Scientist: The target is the PasA protein from Atopomonas, with this sequence: MANEPYTRTNQKMYFAGLVLEQWRQSEAKPAPNQPALEQSLREAALFHLHGAALALGQEIASYYRLPIATADRVSSLVSKHNLEQHPGAELAELVEILYAEDSWLKALVTHYEALQRPVQPSALNKIDPAVQLIGRSSEQEDAAPLARETLSEWREQLKQLIMRLREGLNEW

The starting minibinder is: SRRARRRRRRRRAARIALRFFREKGNREALQVFKAQYRRRIRRRRRRRRDDDDDDDDEEDEELLR

In silico complex, binder last:
Amino acid sequence: MANEPYTRTNQKMYFAGLVLEQWRQSEAKPAPNQPALEQSLREAALFHLHGAALALGQEIASYYRLPIATADRVSSLVSKHNLEQHPGAELAELVEILYAEDSWLKALVTHYEALQRPVQPSALNKIDPAVQLIGRSSEQEDAAPLARETLSEWREQLKQLIMRLREGLNEW
Amino acid sequence: SRRARRRRRRRRAARIALRFFREKGNREALQVFKAQYRRRIRRRRRRRRDDDDDDDDEEDEELLR
Repeated sequence: MANEPYTRTNQKMYFAGLVLEQWRQSEAKPAPNQPALEQSLREAALFHLHGAALALGQEIASYYRLPIATADRVSSLVSKHNLEQHPGAELAELVEILYAEDSWLKALVTHYEALQRPVQPSALNKIDPAVQLIGRSSEQEDAAPLARETLSEWREQLKQLIMRLREGLNEW
Repeated sequence: SRRARRRRRRRRAARIALRFFREKGNREALQVFKAQYRRRIRRRRRRRRDDDDDDDDEEDEELLR
């Protein structure tokens, strides 16, 4: 099986689209387990969108034949440190977007990474019903589930970013 | 045109990189980036025959200044 980042980027974007469409369709006739279904689809969408962003970064790193092309996290690949070590316009744009105030990409990466972390004593997600009630009495936006519409917006932003950076690479 | 849009996006990305390295004070990375950019411009010109290339050169040199 070819392990080319270009194909992985396309595949992940396609999978994210399939997941978000299934989610949208499920809303027309909600099931008794709708909250669990939505969480499953939310996590799948995050997984695929993060995978697409990672693969895009790997496309850029591969174009320049950089050793970081094998990175397995967006935050490990798209960093100010790597930009200083490997100057390039495309990586610079990714770094700018990731580090921007109110970055959609930072939010995407942050939500994805939260799924990967071990449960902490202060972690809020489904640790204990009693603890969950207490945690909800603090800043609730930290525990609010991502809306499907937000993930769809991130997918559109990522699609535009992919198109833009690929066109730039082809210009040369 | 599609070519004009690609040119504008290319320069926008380059401005982002140049600003980053200038603000960091990283002279080595800045010079590496400028050399990389000039090499890609030269390679692009060898593949293209277009009157827009002269205007592109002027704008690119100003950008790198």

Colleague: Every structure and effect on binding here comes from a prediction model, not from measurement.

Scientist: The first round substitutes R19->N in the binder. Is predicted binding increased, decreased or unchanged?

Colleague: Decreased, so the starting design stays. R19, in the binder's first helix, forms a salt bridge with the target's E96. Asparagine is shorter and uncharged and finds no steady partner, which probably explains the drop.

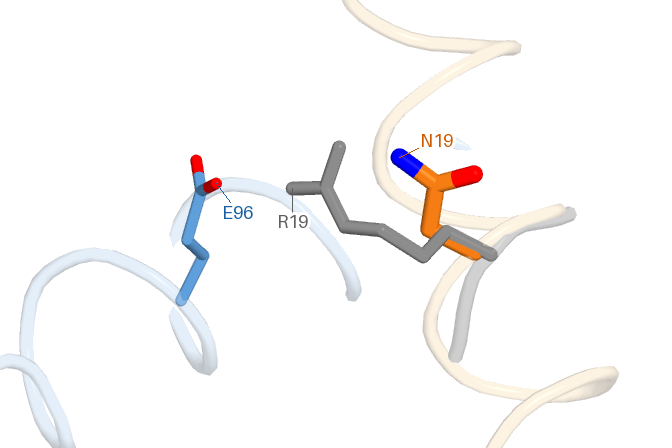
R19->N beside target E96, with the old side chain gray, the new one orange and the target blue. The close-ups each come from a single predicted structure, whose polar contacts are dashed; a bond that most other predictions lack is treated as absent in the text.

Scientist: Can I order Y37->I without worrying about losing binding?

Colleague: No, predicted binding drops sharply. Y37, in the second helix, rests against the target's W172, and with isoleucine the binder cannot be placed reliably. A branched aliphatic side chain may be a poor replacement for one ring meeting another.

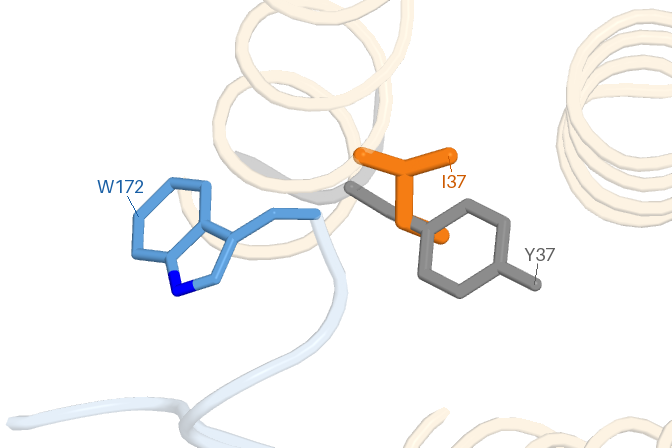
Y37->I beside target W172.

Scientist: Is the R44->L variant worse at binding than the starting design?

Colleague: No, it's predicted to be better, and becomes the best design so far. In the second helix, R44 only grazes the target's E171, whereas leucine settles against it. Glutamate has a nonpolar stretch below its charged tip, which may suit leucine.

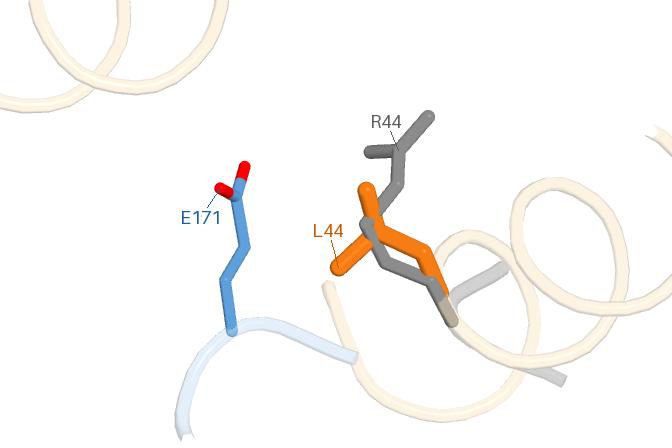
R44->L beside target E171.

Scientist: With L44 carried forward, is A17->V + A29->I harmful or helpful to the complex?

Colleague: Very harmful in the prediction, with no dependable binding arrangement. The binder's A17 lightly touches the target's G88, A89 and A92, and its A29 skims the target's E84 and P87. Larger side chains may not fit, though either substitution could be responsible.

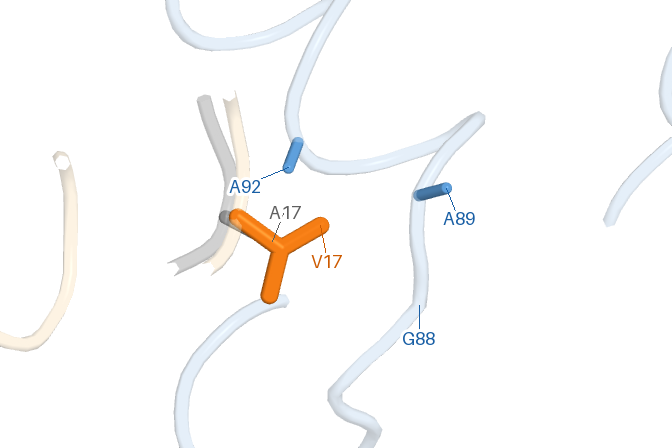
A17->V beside target G88, A89 and A92.

Scientist: How would you classify the effect of D53->Q on binding?

Colleague: Essentially unchanged in the model, so it isn't kept. This position is in the third helix, and neither side chain steadily contacts the target.

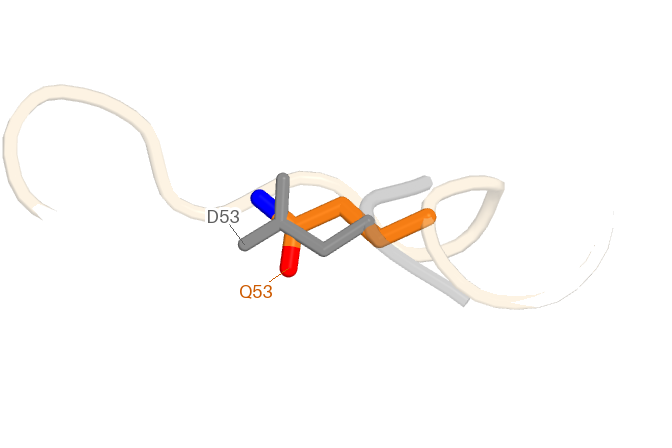
D53->Q, with no target residue near enough to draw.

Scientist: Can I order R6->K + R40->I and expect to keep binding?

Colleague: No, a large loss is predicted. Lysine still touches the target's E167 but loses the salt bridge R6 makes there. The binder's R40 hydrogen-bonds to the target's Y64, pairs with its E90 and lies against its W172, while isoleucine merely brushes its E171. The binder's I41 and R47 also lose contacts with the target's tail. Removing the R40 network is a plausible cause, but isn't tested alone.

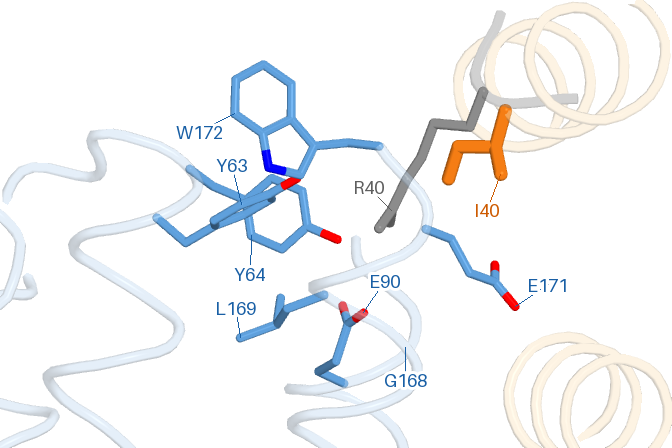
R40->I among target residues including Y64, E90, E171 and W172.

Scientist: Is A13->G worse at binding than the best design so far?

Colleague: No, they're predicted to be comparable, and alanine stays. Either residue in this first-helix position only skims the target's A89 and E93, so the methyl group seems to add little. Elsewhere, the binder's R6 gains contact with the target's E171.

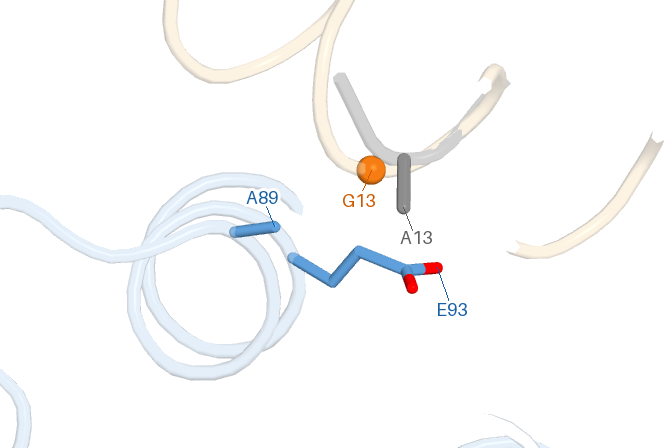
A13->G beside target A89 and E93.

Scientist: Is K24->A harmful or helpful?

Colleague: Neither; it's modelled as roughly neutral and isn't adopted. Alanine gives up the lysine's salt bridge with the target's E84. That pair seems dispensable, perhaps because water competes for both charges.

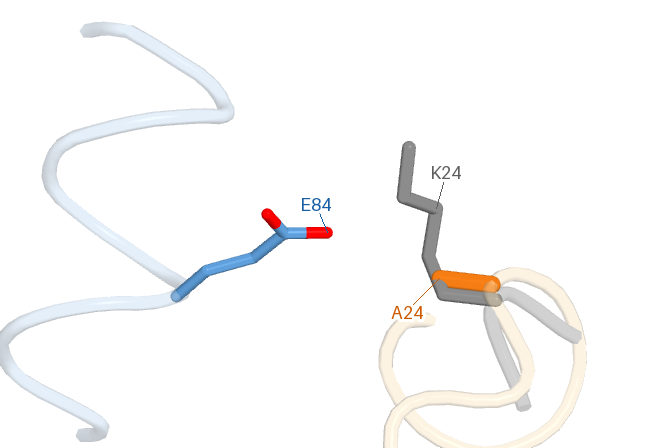
K24->A beside target E84.

Scientist: Does R9->N + V32->A leave binding increased, decreased or unchanged?

Colleague: About unchanged, by prediction, so neither is kept. Asparagine replaces a salt bridge to the target's E167 with a hydrogen bond and touches its R164, while alanine mostly withdraws from its P87. The binder's A13 gains contact with target A89, and its R6 loses a salt bridge to target E167. Gains and losses may cancel.

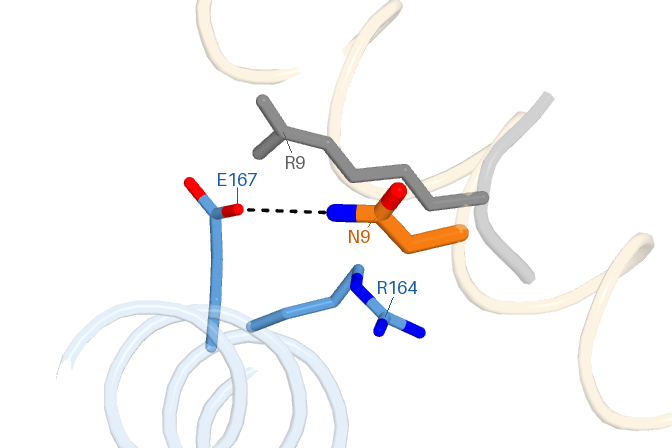
R9->N beside target R164 and E167.

Scientist: Could I order A17->Q + F21->R without risking binding?

Colleague: No, binding is expected to fall steeply, and no trustworthy complex emerges. F21, in the first helix, covers the target's nonpolar L83 and P87, while the binder's A17 sits near target G88, A89 and A92. A charge on that patch or crowding by glutamine could each be to blame.

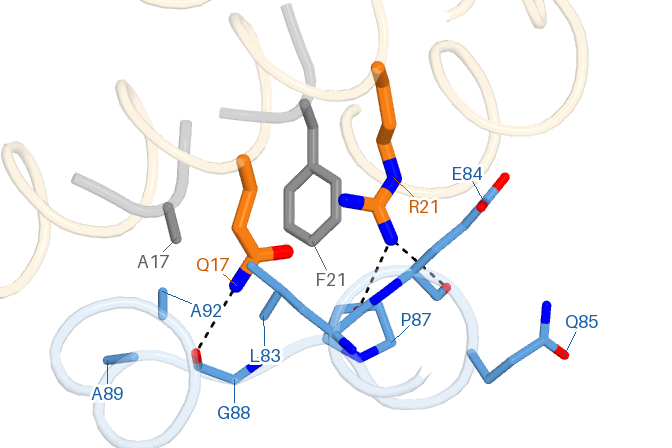
A17->Q + F21->R near target residues including L83, P87, G88, A89 and A92.

Scientist: Is I16->L + R47->D worse than the best design so far?

Colleague: Yes, predicted binding is far worse, and the binder's placement becomes uncertain. Its I16 fits against the target's A92, E93 and E96. Its R47 hydrogen-bonds to the backbone of target E171 and W172 and leans on the latter. Aspartate may be repelled by that acidic chain end, or leucine may fit poorly; this round can't separate them.

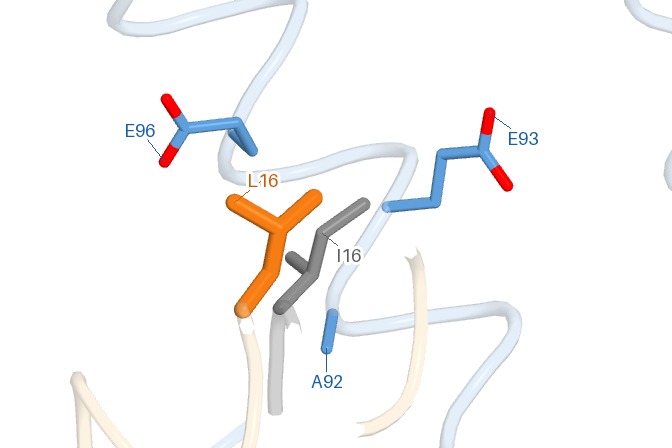
I16->L beside target A92, E93 and E96.

Scientist: Does I16->V harm or help the complex?

Colleague: It's predicted to harm it. Valine, one carbon smaller, still meets the target's A92 and E96 but loses its E93, suggesting that isoleucine's extra reach matters.

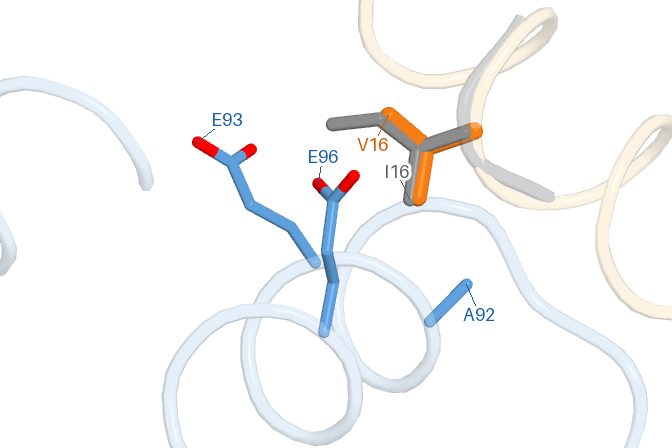
I16->V beside target A92, E93 and E96.

Scientist: How would you classify R9->N + F33->V?

Colleague: Predicted binding is increased, and both join L44 in the best design so far. Asparagine again hydrogen-bonds to the target's E167 and touches its R164. In the second helix, F33 spans target P87, G88 and A89, whereas valine keeps only P87.

Nearby, the binder's R10, R12 and A13 gain contacts with target G168, R164 and A89, respectively. Its R6 loses the salt bridge to target E167, and its R10 loses the bridge to target E171 and contact with W172. The binder may be seated better overall, but neither substitution is tested alone.

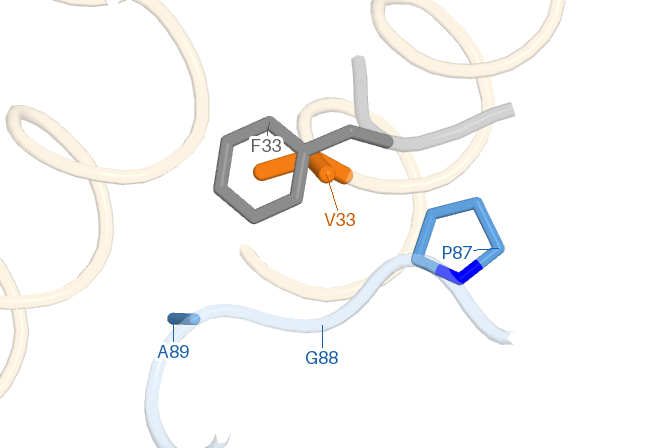
F33->V beside target P87, G88 and A89.

Scientist: On that design, can I order F20->L + D53->Q without losing binding?

Colleague: No, predicted binding drops. F20, in the first helix, lies across the target's K80, L83 and E84, whereas leucine hardly reaches its L83 and A92. The binder's F21 also loses target E84, and position 53 stays out of contact. New contacts from binder A17 to target A89, and from binder R40 and L44 to target E171, apparently don't compensate.

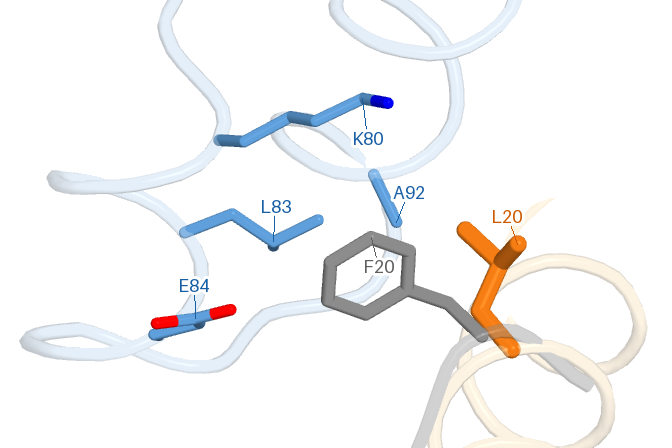
F20->L beside target K80, L83, E84 and A92.

Scientist: Is the I16->V + F21->L variant worse than the best design so far?

Colleague: Yes, much worse in the prediction, which yields no reliable arrangement. Both substitutions shrink binder side chains, I16 against target A92, E93 and E96, and F21 against target L83, E84 and P87. The first helix may be left with too little grip.

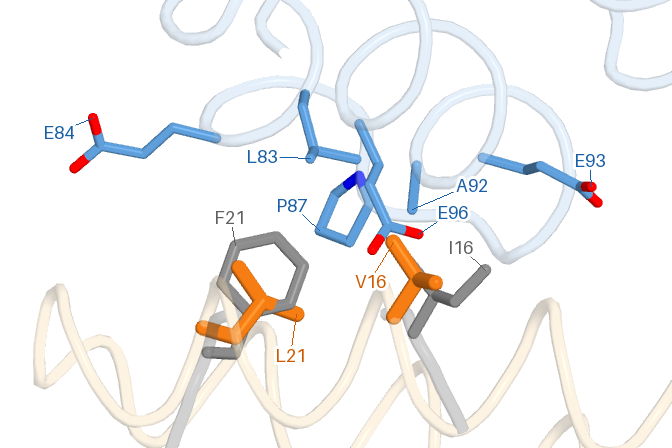
I16->V + F21->L beside target L83, E84, P87, A92, E93 and E96.

Scientist: Is F21->L alone harmful or helpful?

Colleague: Strongly harmful in the model, even with I16 intact. Leucine loses the target's L83 and only grazes its E84 and P87. The binder's R10, R12 and K24 also lose their interactions with target G168, R164 and E84, respectively, so the ring may help position the whole helix.

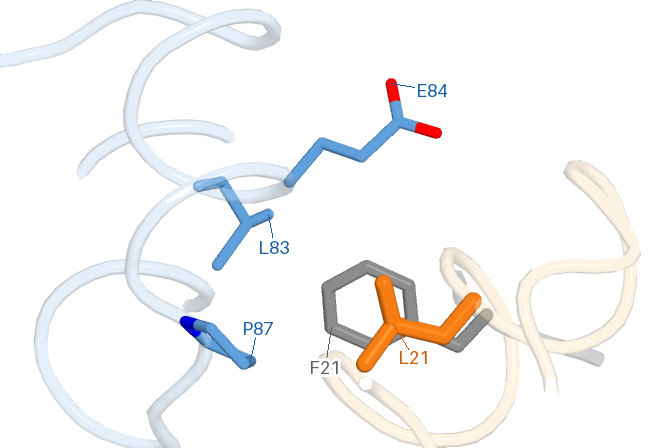
F21->L beside target L83, E84 and P87.

Scientist: And with F20->L alone, is binding increased, decreased or unchanged?

Colleague: Greatly decreased, by prediction. The ring's contacts with target K80, L83 and E84 vanish, and leucine makes no steady ones, so a broad aromatic surface seems important. Binder F21 loses target E84 and binder R10 loses target G168, although binder L44 gains target E171. The contacts don't clearly explain why the loss is milder alongside D53->Q.

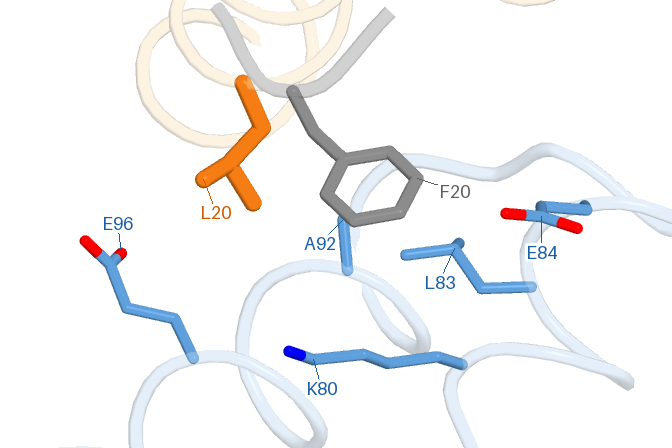
F20->L beside target K80, L83, E84, A92 and E96.

Scientist: Can I order A13->G + K24->A without worrying about binding?

Colleague: Yes, predicted binding holds steady, though the pair isn't carried forward. Glycine loosens the contact with target A89, and alanine removes the salt bridge to target E84. Among other shifts, the target's E171 swaps its salt bridge from binder R43 to binder R10. The outcome agrees with each substitution being tolerated separately.

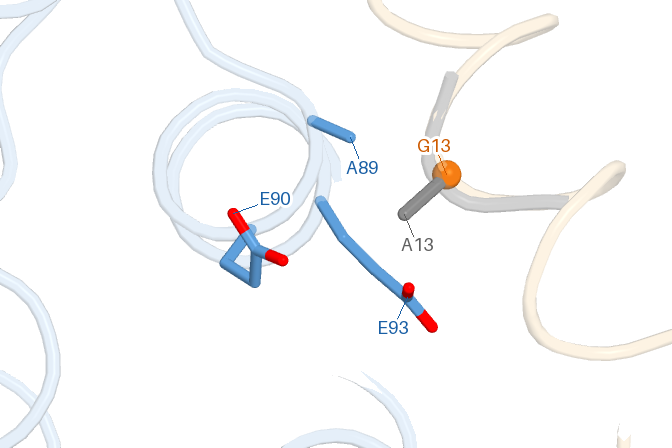
A13->G beside target A89, E90 and E93.

Scientist: Is V32->W + Q36->M worse at binding than the best design so far?

Colleague: Yes, it's predicted to be worse. Both sit in the second helix, where tryptophan keeps valine's contact with the target's P87. Glutamine touches target Y64 and hydrogen-bonds to the P87 backbone, while methionine turns to target W172. The binder's N9 also loses its hydrogen bond to target E167, and several arginines change partners. The lost hydrogen bonds may matter, but so may tryptophan's bulk.

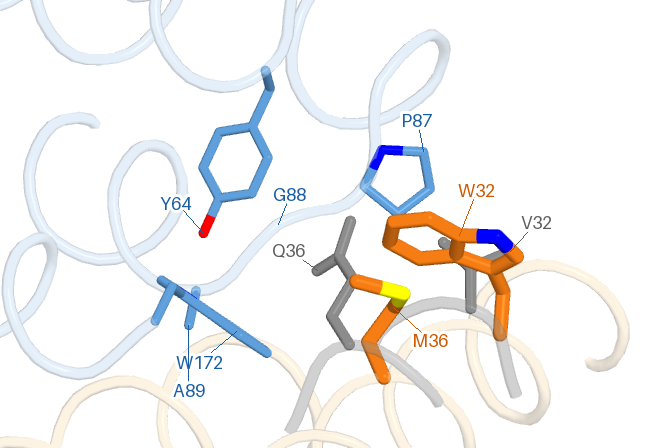
V32->W + Q36->M beside target Y64, P87, G88, A89 and W172.

Scientist: Which design is best overall?

Colleague: The one carrying R9->N + F33->V + R44->L, predicted to bind far better than the start: SRRARRRRNRRRAARIALRFFREKGNREALQVVKAQYRRRIRRLRRRRRDDDDDDDDEEDEELLR

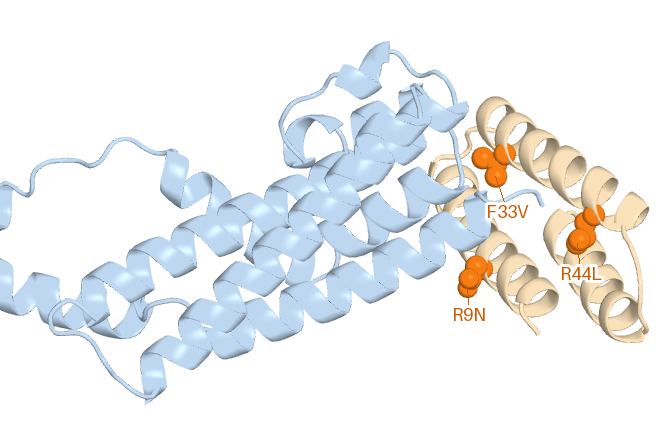
The final complex, with the target pale blue, the binder pale orange and the side chains changed by R9->N + F33->V + R44->L as orange spheres.

Scientist: What does this target want from a binder?

Colleague: The predictions favor phenylalanines at binder positions 20 and 21, covering the target's K80, L83, E84 and P87. They also favor isoleucine at 16 against target A92, E93 and E96, and arginine at 19 to pair with that E96. Tyrosine is preferred to isoleucine at 37, and leucine to arginine at 44, although neither keeps a clear contact in the final complex.

Less certainly, because the evidence comes from paired substitutions, they favor small residues at binder positions 17 and 29, asparagine at 9 together with valine at 33, and the polar side chains of Q36, R40 and R47. These last reach the target's Y64, E90 and the backbone of its loop and tail.

Binder positions 13, 24 and 53 tolerate the changes tried. The predictions argue against shrinking the hydrophobic side chains at 16, 20 and 21 or removing the charge at 19, and suggest caution about crowding the alanines at 17 and 29 or replacing the arginines at 40 and 47.